Supplementary Note: Sequential mutation of an antibody Fv against ubiquitin from Acidianus

The target is ubiquitin from the archaeon Acidianus, a small protein whose sequence here may be one domain of a longer chain. The binder is an antibody Fv, a heavy and a light variable domain. All structures and outcomes below are computed; none is measured.

Target sequence: MTKVILLGPLSQTFGFKEKEIQANTLFDIINAVDSGKHILIDGEKIRSGFIILIDGIDSRLYSNANIKQDSVISIIPVNHGG

The site on the target combines three surfaces. Its strands offer an apolar patch (I5, L7, I51, L53, V72, I76) with S74 and P77 among it. The loop D55-G56-I57-D58 adds two acids and exposed backbone, and leads to R60, L61, Y62, S63 and N64. The chain end, V78 to G82, lies at another edge, and K68 supplies a positive charge.

Starting binder: VH: EVQLVESGGGLVQPGGSLRLSCAASGFYTDYIVLHWVRQAPGKGLEWVASISIRDGSTSYADSVKGRFTISADTSKNTAYLQMNSLRAEDTAVYYCARSLVGGPYPPSPFQYWGQGTLVTVSS VL: DIQMTQSPSSLSASVGDRVTITCRASQSIGNYLAWYQQKPGKAPKLLIYSKDNLMSGVPSRFSGSRSGTDFTLTISSLQPEDFATYYCQQAPGKSKTLTFGQGTKVEIK

Predicted starting complex, target first:
């Protein structure tokens, strides 16, 4: 089970701070958290406006190939988009 | 992408002061920790100071406490290192670096680095 | 404060050799150790975090491991582009101070 941590206002938006998710890819993990609300997911893609960390590393610097069962995923809202 | 650009290095006499800047481009979030790391000529890396953007907390290496002050201006996406009472042993290339805080754990390793600015403290 | 003792200070090796660099923490830091590569005139580059996780684009010949407070960086088959100085760093624990090892210069002979 991968742990997902919601930071800033996201925890109030979704009603939890942490949740364990059983999924194999970053997209499937984020999609499970999103639960059809279309806050994190837009169609087949994760929305911009968030930083997603895999074990503390920005997912854009990490290949996504090795999300481990004990990994921690953190979702951070961006104050200013790049 | 994220880019970090240091500036403000130069030659200064012992006892003098200098202010370094680290301008960042790319994304910004309150969950950034900004760091200064220095490297004296021919020597290894030495962590100098850190600032957490979210709560403003700071930390310093013992070698610089009371002389250096780290700060950030979030409206300019810029970090600063105010260096006072400079000594010859402060001569180094100063790098800024960035890490992200994603939960109850302390800051992650430094995944973004600038290219450095040289500070020379010499008579 | 946590001290990071890195060994050796330098080594020379041939292309194709297996290279091992060791970093010892003075106290337990869990798995929270990072490895950086620095080439002359360049900023350090993060290679490995949390003891054994490779950053994107890092060749699979690099690996990390832990035994207690001893951490190891291994290059299984040294390549010409691998000569550089390598640093370990205590990644975050409860302490706000962050410490690098003194570095290991790898020279290709």
């Amino acid at each position: 089970m991968t742990k997902v941590i919601l930071l800033g206002p996201l925890s109030q938006t979704f009603g939890f701070k942490e949740k364990e998710i059983q999924a194999n890819t970053l997209f499937d993990i984020i999609n499970a958290v999103d639960s059809g609300k279309h806050i994190l997911i837009d169609g087949e893609k994760i929305r911009s406006g968030f930083i997603i960390l895999i074990d503390g590393i920005d997912s854009r610097l990490y290949s996504n190939a090795n999300i481990k069962q004990d990994s921690v995923i953190s979702i951070i809202p961006v104050n200013h988009g790049g | 992408e994220v880019q970090l650009v240091e500036s403000g290095g130069g030659l200064v006499q012992p006892g003098g002061s200098l202010r370094l800047s680290c301008a960042a481009s790319g994304f910004y979030t309150d969950y950034i920790v900004l760091h200064w790391v220095r490297q004296a000529p021919g020597k290894g890396l030495e962590w100098v100071a850190s600032i957490s953007i979210r709560d403003g907390s700071t930390s310093y290496a013992d070698s610089v406490k009371g002389r250096f002050t780290i700060s950030a201006d979030t409206s300019k996406n810029t970090a600063y290192l105010q260096m006072n009472s400079l000594r010859a042993e402060d001569t180094a290339v100063y790098y800024c670096a960035r890490s992200l805080v994603g939960g109850p754990y302390p800051p992650s390793p430094f995944q973004y680095w600038g290219q450095g600015t040289l500070v020379t403290v010499s008579s | 404060d946590i001290q990071m003792t890195q060994s050796p200070s330098s080594l020379s090796a041939s292309v194709g050799d297996r290279v091992t660099i060791t970093c010892r923490a003075s106290q337990s830091i869990g798995n929270y150790l990072a490895w950086y590569q620095q080439k002359p005139g360049k900023a350090p580059k993060l290679l490995i975090y949390s003891k054994d996780n490779l950053m994107s684009g890092v060749p699979s010949r690099f690996s990390g491991s832990r035994s207690g407070t001893d951490f190891t960086l291994t290059i299984s088959s040294l390549q010409p582009e691998d000569f550089a100085t390598y640093y370990c760093q205590q990644a975050p624990g409860k302490s706000k101070t962050l410490t690098f090892g003194q570095g290991t210069k790898v020279e290709i002979k």

Numbering is sequential along each chain. Each mutant is built on the incumbent, the best design so far, and compared with it.

The first mutation is light M55→L in CDR-L2, where the methionine packs on target I57 and L61. Light M55→L is predicted to improve binding by a large margin, and becomes the incumbent. The leucine packs on L61 alone, while heavy P106 gains contact with D55 and V72. Leucine is apolar, as L61 is, but the contacts at this position do not account for so large a predicted gain.

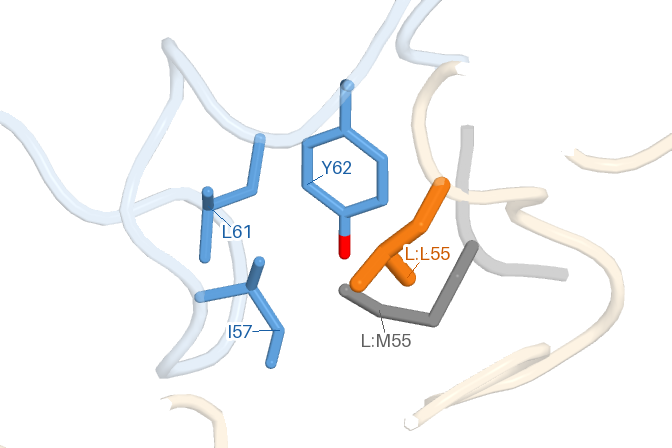
Close-up of light M55→L, with the old side chain gray, the new one orange, and target residues I57, L61 and Y62 blue. Each close-up shows one of several predicted models, with close polar atoms joined by dashes; only those that persist from model to model count as bonds in the text.

The next mutation is heavy P106→Y in CDR-H3, where the proline packs on target D55 and V72. The modeled complex suggests that the tyrosine, versus the incumbent, loosens binding to the target, and the incumbent stays. The new side chain hydrogen-bonds to D55, both side chain and backbone, and packs on D55, G56 and V72. More contacts thus accompany a worse prediction; the tyrosine's bulk may carry a cost that they do not show.

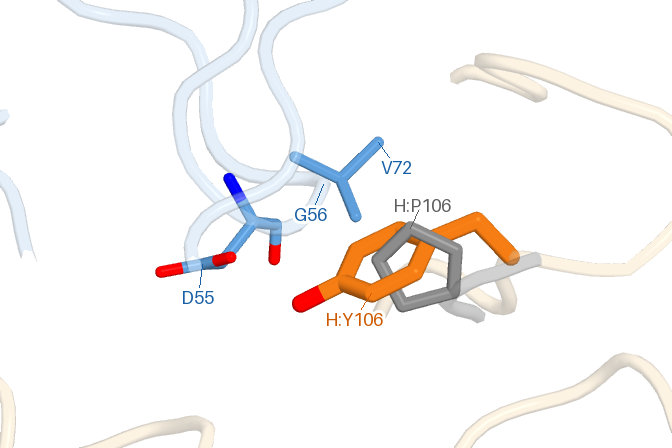
Close-up of heavy P106→Y, with target residues D55, G56 and V72.

A triple mutant follows: heavy F27→I + heavy G102→W + light K51→E. Heavy F27, in CDR-H1, packs on I51 and V78; heavy G102, in CDR-H3, makes a backbone hydrogen bond to S74; light K51, in CDR-L2, has no steady contact. Predicted engagement of the target by this variant wanes, and the incumbent is kept. I27 and W102 hold no steady contact, whereas E51 packs on K68, its opposite in charge. Heavy T29 moves from I76 and P77 to I51, heavy Y105 reaches I5 and L7, and heavy Q111 loses its bond to the D58 backbone. The two lost heavy-chain contacts may outweigh the gain at K68, but the mutations cannot be separated.

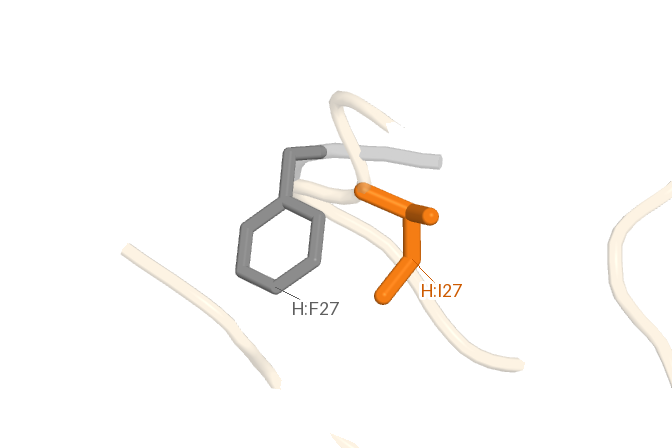
Close-up of heavy F27→I, with the old binder laid onto the new pose; no target residue is close enough to be drawn.

Another triple mutant is heavy V101→T + light K51→D + light L55→M. Heavy V101, in CDR-H3, lies lightly against L7, L53 and I76; light K51 is idle; light L55 packs on L61. The variant's predicted binding underperforms the incumbent, which stands. T101 keeps the same light touch, D51 forms a salt bridge with K68, M55 packs on I57 and Y62, and light L54 pairs backbone to backbone with S63. The return of methionine at 55 may contribute, given the earlier comparison at that position, but its share is not isolated.

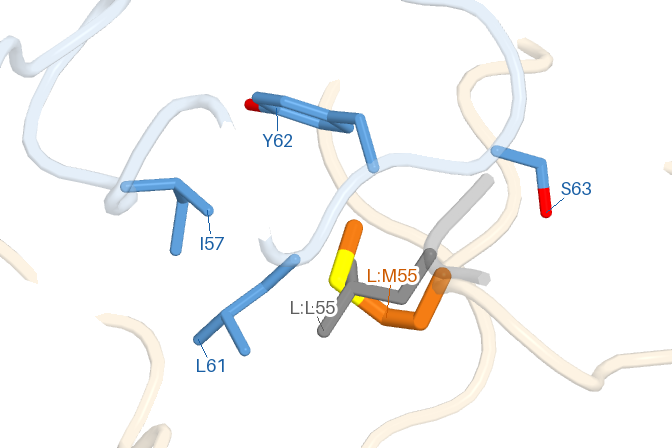
Close-up of light L55→M, with target residues I57, L61, Y62 and S63.

Heavy P109→L changes a CDR-H3 proline that packs on target I57. This mutation is predicted to impair binding severely, and is not carried forward. L109 still packs on I57, but the loop around it changes: G102 loses its bond to S74 and P106 its contacts with D55 and V72, while T29 gains I51, L100 gains D58 and Y105 gains D55. Since the contact at 109 survives, the predicted cost may lie in those neighboring losses.

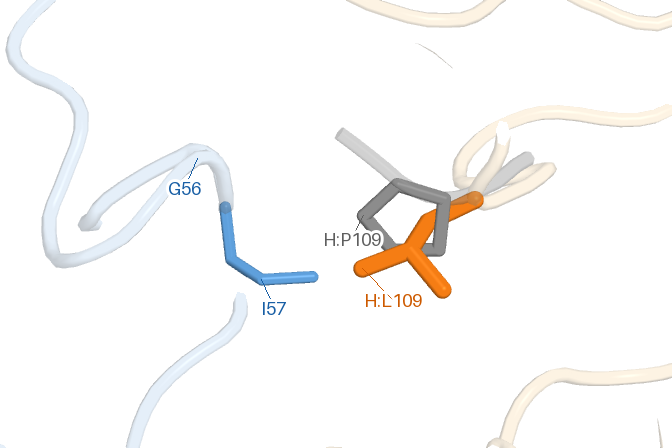
Close-up of heavy P109→L, with target residues G56 and I57.

Heavy G102→A tests the CDR-H3 glycine whose backbone bonds to target S74. The modeled complex suggests that this mutation, versus the incumbent, loosens binding, so the incumbent remains. The bond to S74 disappears, and A102 only grazes I5, L7, L53 and S74. Even one added methyl group may be too large here.

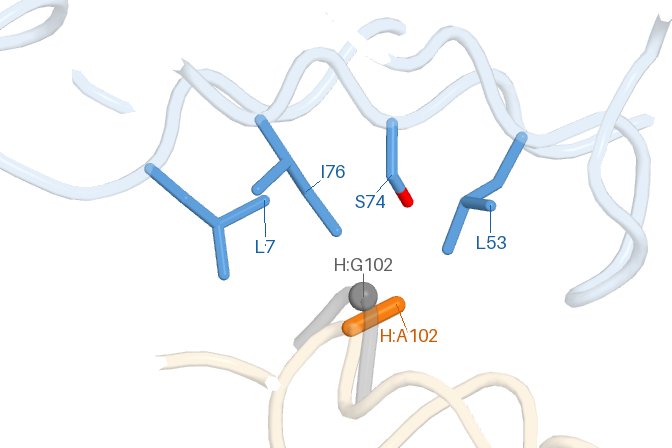
Close-up of heavy G102→A, with target residues L7, L53, S74 and I76.

Light L54→G acts in CDR-L2, where the leucine makes only slight contact with target Y62. Predicted engagement of the target by this mutant intensifies, and it becomes the incumbent. The G54 backbone now bonds with the backbones of S63 and N64, and also to the S63 side chain. Removing the side chain probably lets the two chains approach more closely.

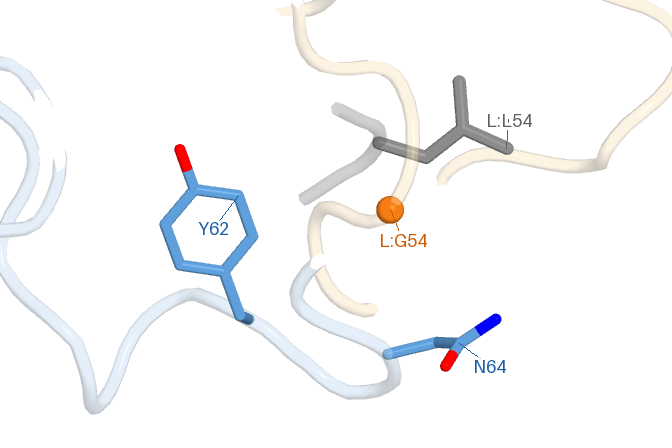
Close-up of light L54→G, with target residues Y62 and N64.

Heavy Y112→W replaces a CDR-H3 tyrosine that hydrogen-bonds to target D58 and packs on D58 and L61. The mutant's predicted binding parallels that of the incumbent, which is retained. W112 keeps the packing but not the hydrogen bond; heavy F27 also loses V78, and light G54 its pairing with N64. The larger aromatic surface may offset these losses.

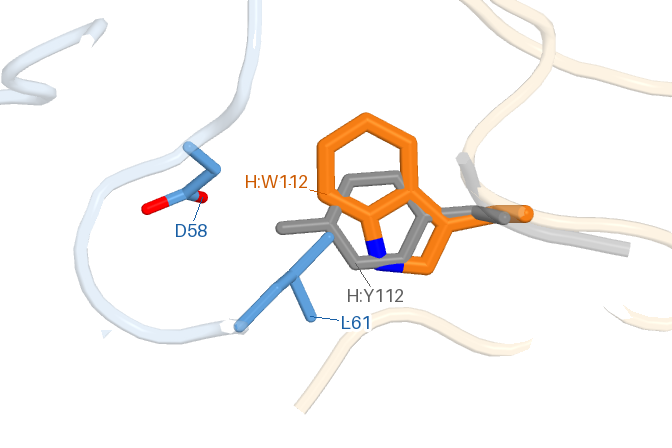
Close-up of heavy Y112→W, with target residues D58 and L61.

Light S56→I alters a CDR-L2 serine that pairs backbone to backbone with target L61. It is predicted to make no real difference to binding, and the incumbent stays. I56 keeps that pairing and adds packing on L61, Y62 and S63. The added apolar contact brings no predicted gain, perhaps because the backbone pairing matters more.

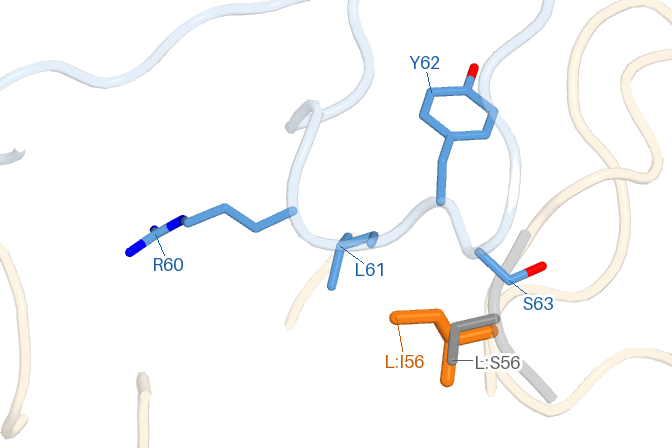
Close-up of light S56→I, with target residues R60, L61, Y62 and S63.

The next mutant combines light Y49→D + light D52→N + light L55→F. Y49, a framework residue, packs on I57; D52 bonds to Y62 but sits near the like-charged D55; L55 packs on L61 and Y62. The modeled complex suggests that the trio, versus the incumbent, greatly loosens binding, and it is dropped. D49 only brushes I57 and N52 only brushes N66, though F55 packs on I57, L61 and Y62. Light K51 forms a salt bridge with D55, and G54 loses N64. A charged aspartate facing apolar I57 is a plausible cause, though not an isolated one.

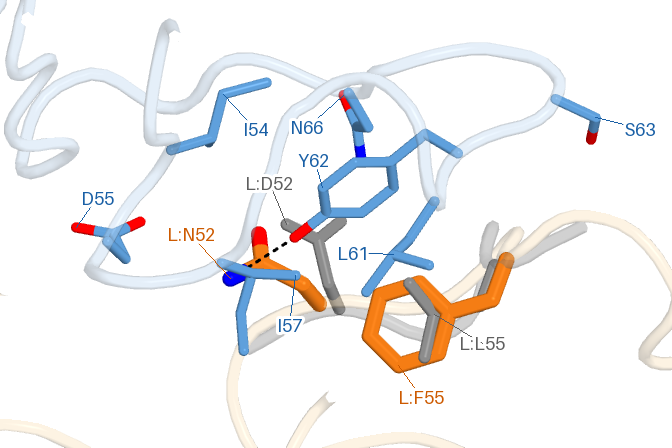
Close-up of light L55→F and light D52→N, with target residues I54, D55, I57, L61, Y62, S63 and N66.

Then comes heavy Y28→T + heavy Q111→H + light D52→N. Y28, in CDR-H1, pairs by backbone with N79 and packs on it; Q111, in CDR-H3, bonds to the G56 and D58 backbones and packs on I57 and L61; D52 is as before. Predicted engagement of the target wanes, and the incumbent holds. T28 keeps the pairing but loses the packing, H111 keeps every Q111 contact, and N52 bonds to and packs on Y62. Heavy L100 gains I51 while F27 loses V78. The smaller threonine may explain part of the decline.

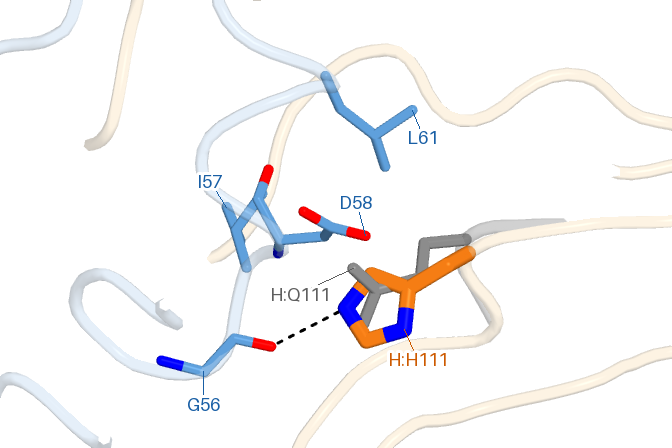
Close-up of heavy Q111→H, with target residues G56, I57, D58 and L61.

A further triple mutant is heavy Y31→F + heavy Y112→R + light L55→F. Y31, in CDR-H1, packs on L7 and I76 and bonds to the G8 backbone; Y112 and L55 hold the contacts already described. The variant's predicted binding falls far below the incumbent's, and it is set aside. F31 packs on L7, G8 and I76 without the hydrogen bond, R112 barely meets L61, and F55 packs on I57 and Y62. L100 gains I51 and D58; G54 loses N64. Two lost tyrosine hydrogen bonds are a likely part of the cost, with no single mutation identified.

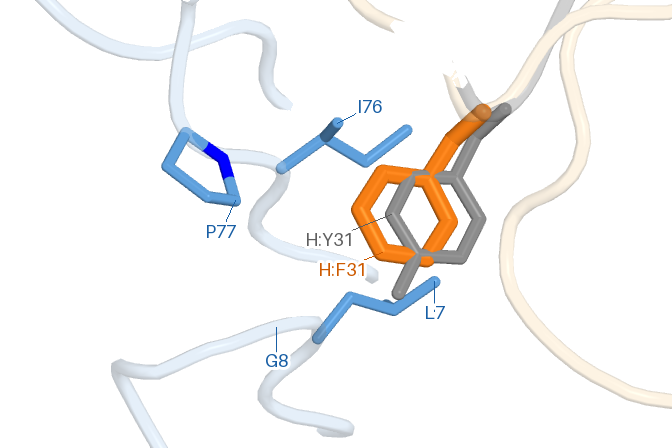
Close-up of heavy Y31→F, with target residues L7, G8, I76 and P77.

The next mutant is heavy D30→N + heavy P106→V + light Y49→F. D30, in CDR-H1, has no steady contact; P106 packs on D55 and V72; Y49 packs on I57. Together these mutations are predicted to improve binding, and the mutant becomes the incumbent. N30 gains a backbone hydrogen bond to N79, V106 touches I5, G56, V72 and S74 only lightly, and F49 still packs on I57, while F27 loses V78. The new bond and the apolar ring facing I57 fit the predicted gain, but no one mutation can claim it.

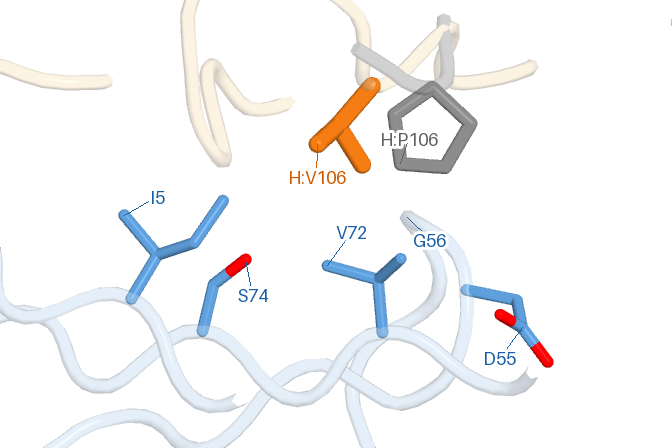
Close-up of heavy P106→V, with target residues I5, D55, G56, V72 and S74.

Heavy F27→H revisits the CDR-H1 phenylalanine, which packs on target I51. The mutant's predicted binding underperforms the incumbent, which stays in place. H27 packs on V78 instead, T29 gains I51, and Y112 loses its packing on D58. Histidine is more polar than phenylalanine and probably suits the apolar I51 less well.

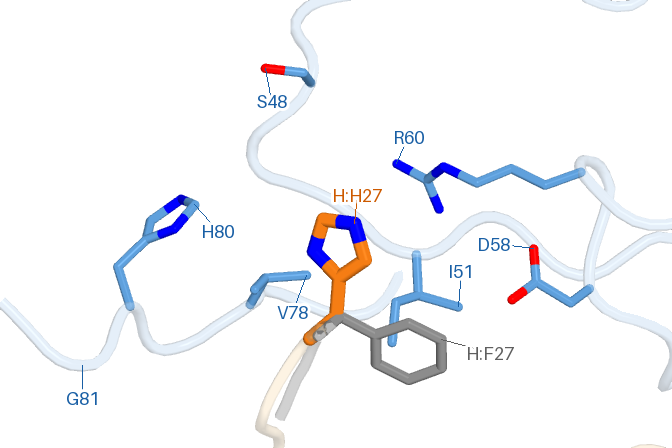
Close-up of heavy F27→H, with target residues S48, I51, D58, R60, V78, H80 and G81.

Light T97→P lies in CDR-L3, where the threonine has no steady contact with the target. The modeled complex suggests that it does not change binding versus the incumbent, which is kept. P97 makes no steady contact either, consistent with a position that has little direct role.

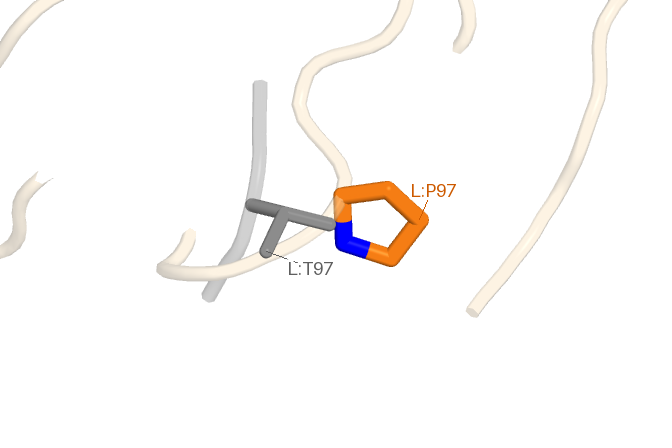
Close-up of light T97→P; no target residue is close enough to be drawn.

The overall best is therefore the mutant carrying heavy D30→N + heavy P106→V + light Y49→F on top of light M55→L and light L54→G. It is predicted to bind far better than the starting design.

Final binder: VH: EVQLVESGGGLVQPGGSLRLSCAASGFYTNYIVLHWVRQAPGKGLEWVASISIRDGSTSYADSVKGRFTISADTSKNTAYLQMNSLRAEDTAVYYCARSLVGGPYVPSPFQYWGQGTLVTVSS VL: DIQMTQSPSSLSASVGDRVTITCRASQSIGNYLAWYQQKPGKAPKLLIFSKDNGLSGVPSRFSGSRSGTDFTLTISSLQPEDFATYYCQQAPGKSKTLTFGQGTKVEIK

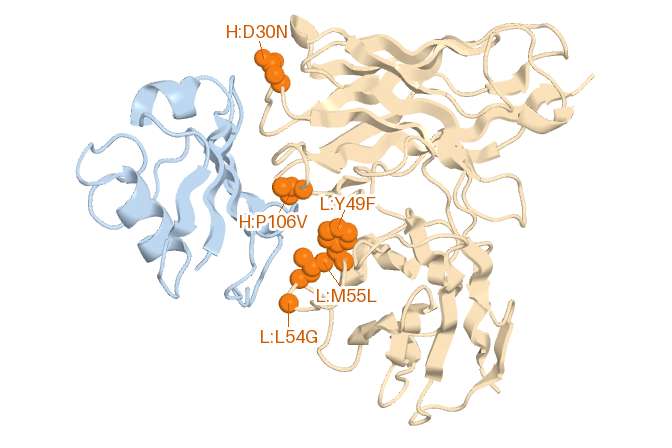
The whole final complex, with the target pale blue, the binder pale orange, and side chains that differ from the start shown as orange spheres.

For this target, the predictions favor a heavy chain that covers the strands and the 55–58 loop, and a light-chain CDR-L2 that runs along L61 to N64. Heavy 27 favors an aromatic, apolar phenylalanine over histidine; isoleucine appears only in a losing combination. Heavy 102 favors glycine, as alanine alone carries a predicted cost, and heavy 109 favors proline, as leucine is predicted to cost much more. Heavy 112 accepts tyrosine or tryptophan, while arginine is seen only in a poor combination. Heavy Y28, Y31 and Q111 hold useful contacts, but their replacements were never tested alone. At heavy 106 tyrosine is disfavored; valine belongs to a winning combination, as does asparagine at heavy 30.

In the light chain, position 55 favors leucine over methionine, and phenylalanine occurs only in poor combinations. Position 54 favors glycine, whose backbone meets S63 and N64. Position 56 tolerates serine or isoleucine while its backbone pairs with L61. Position 49 appears to want an aromatic side chain against I57, and aspartate there is best avoided, though both hints come from combinations. An acid at light 51 can reach K68, yet neither combination containing one is predicted to help. More broadly, added contacts alone are a poor guide: bulk in the tight parts of CDR-H3 is a predicted risk even where it touches more of the target.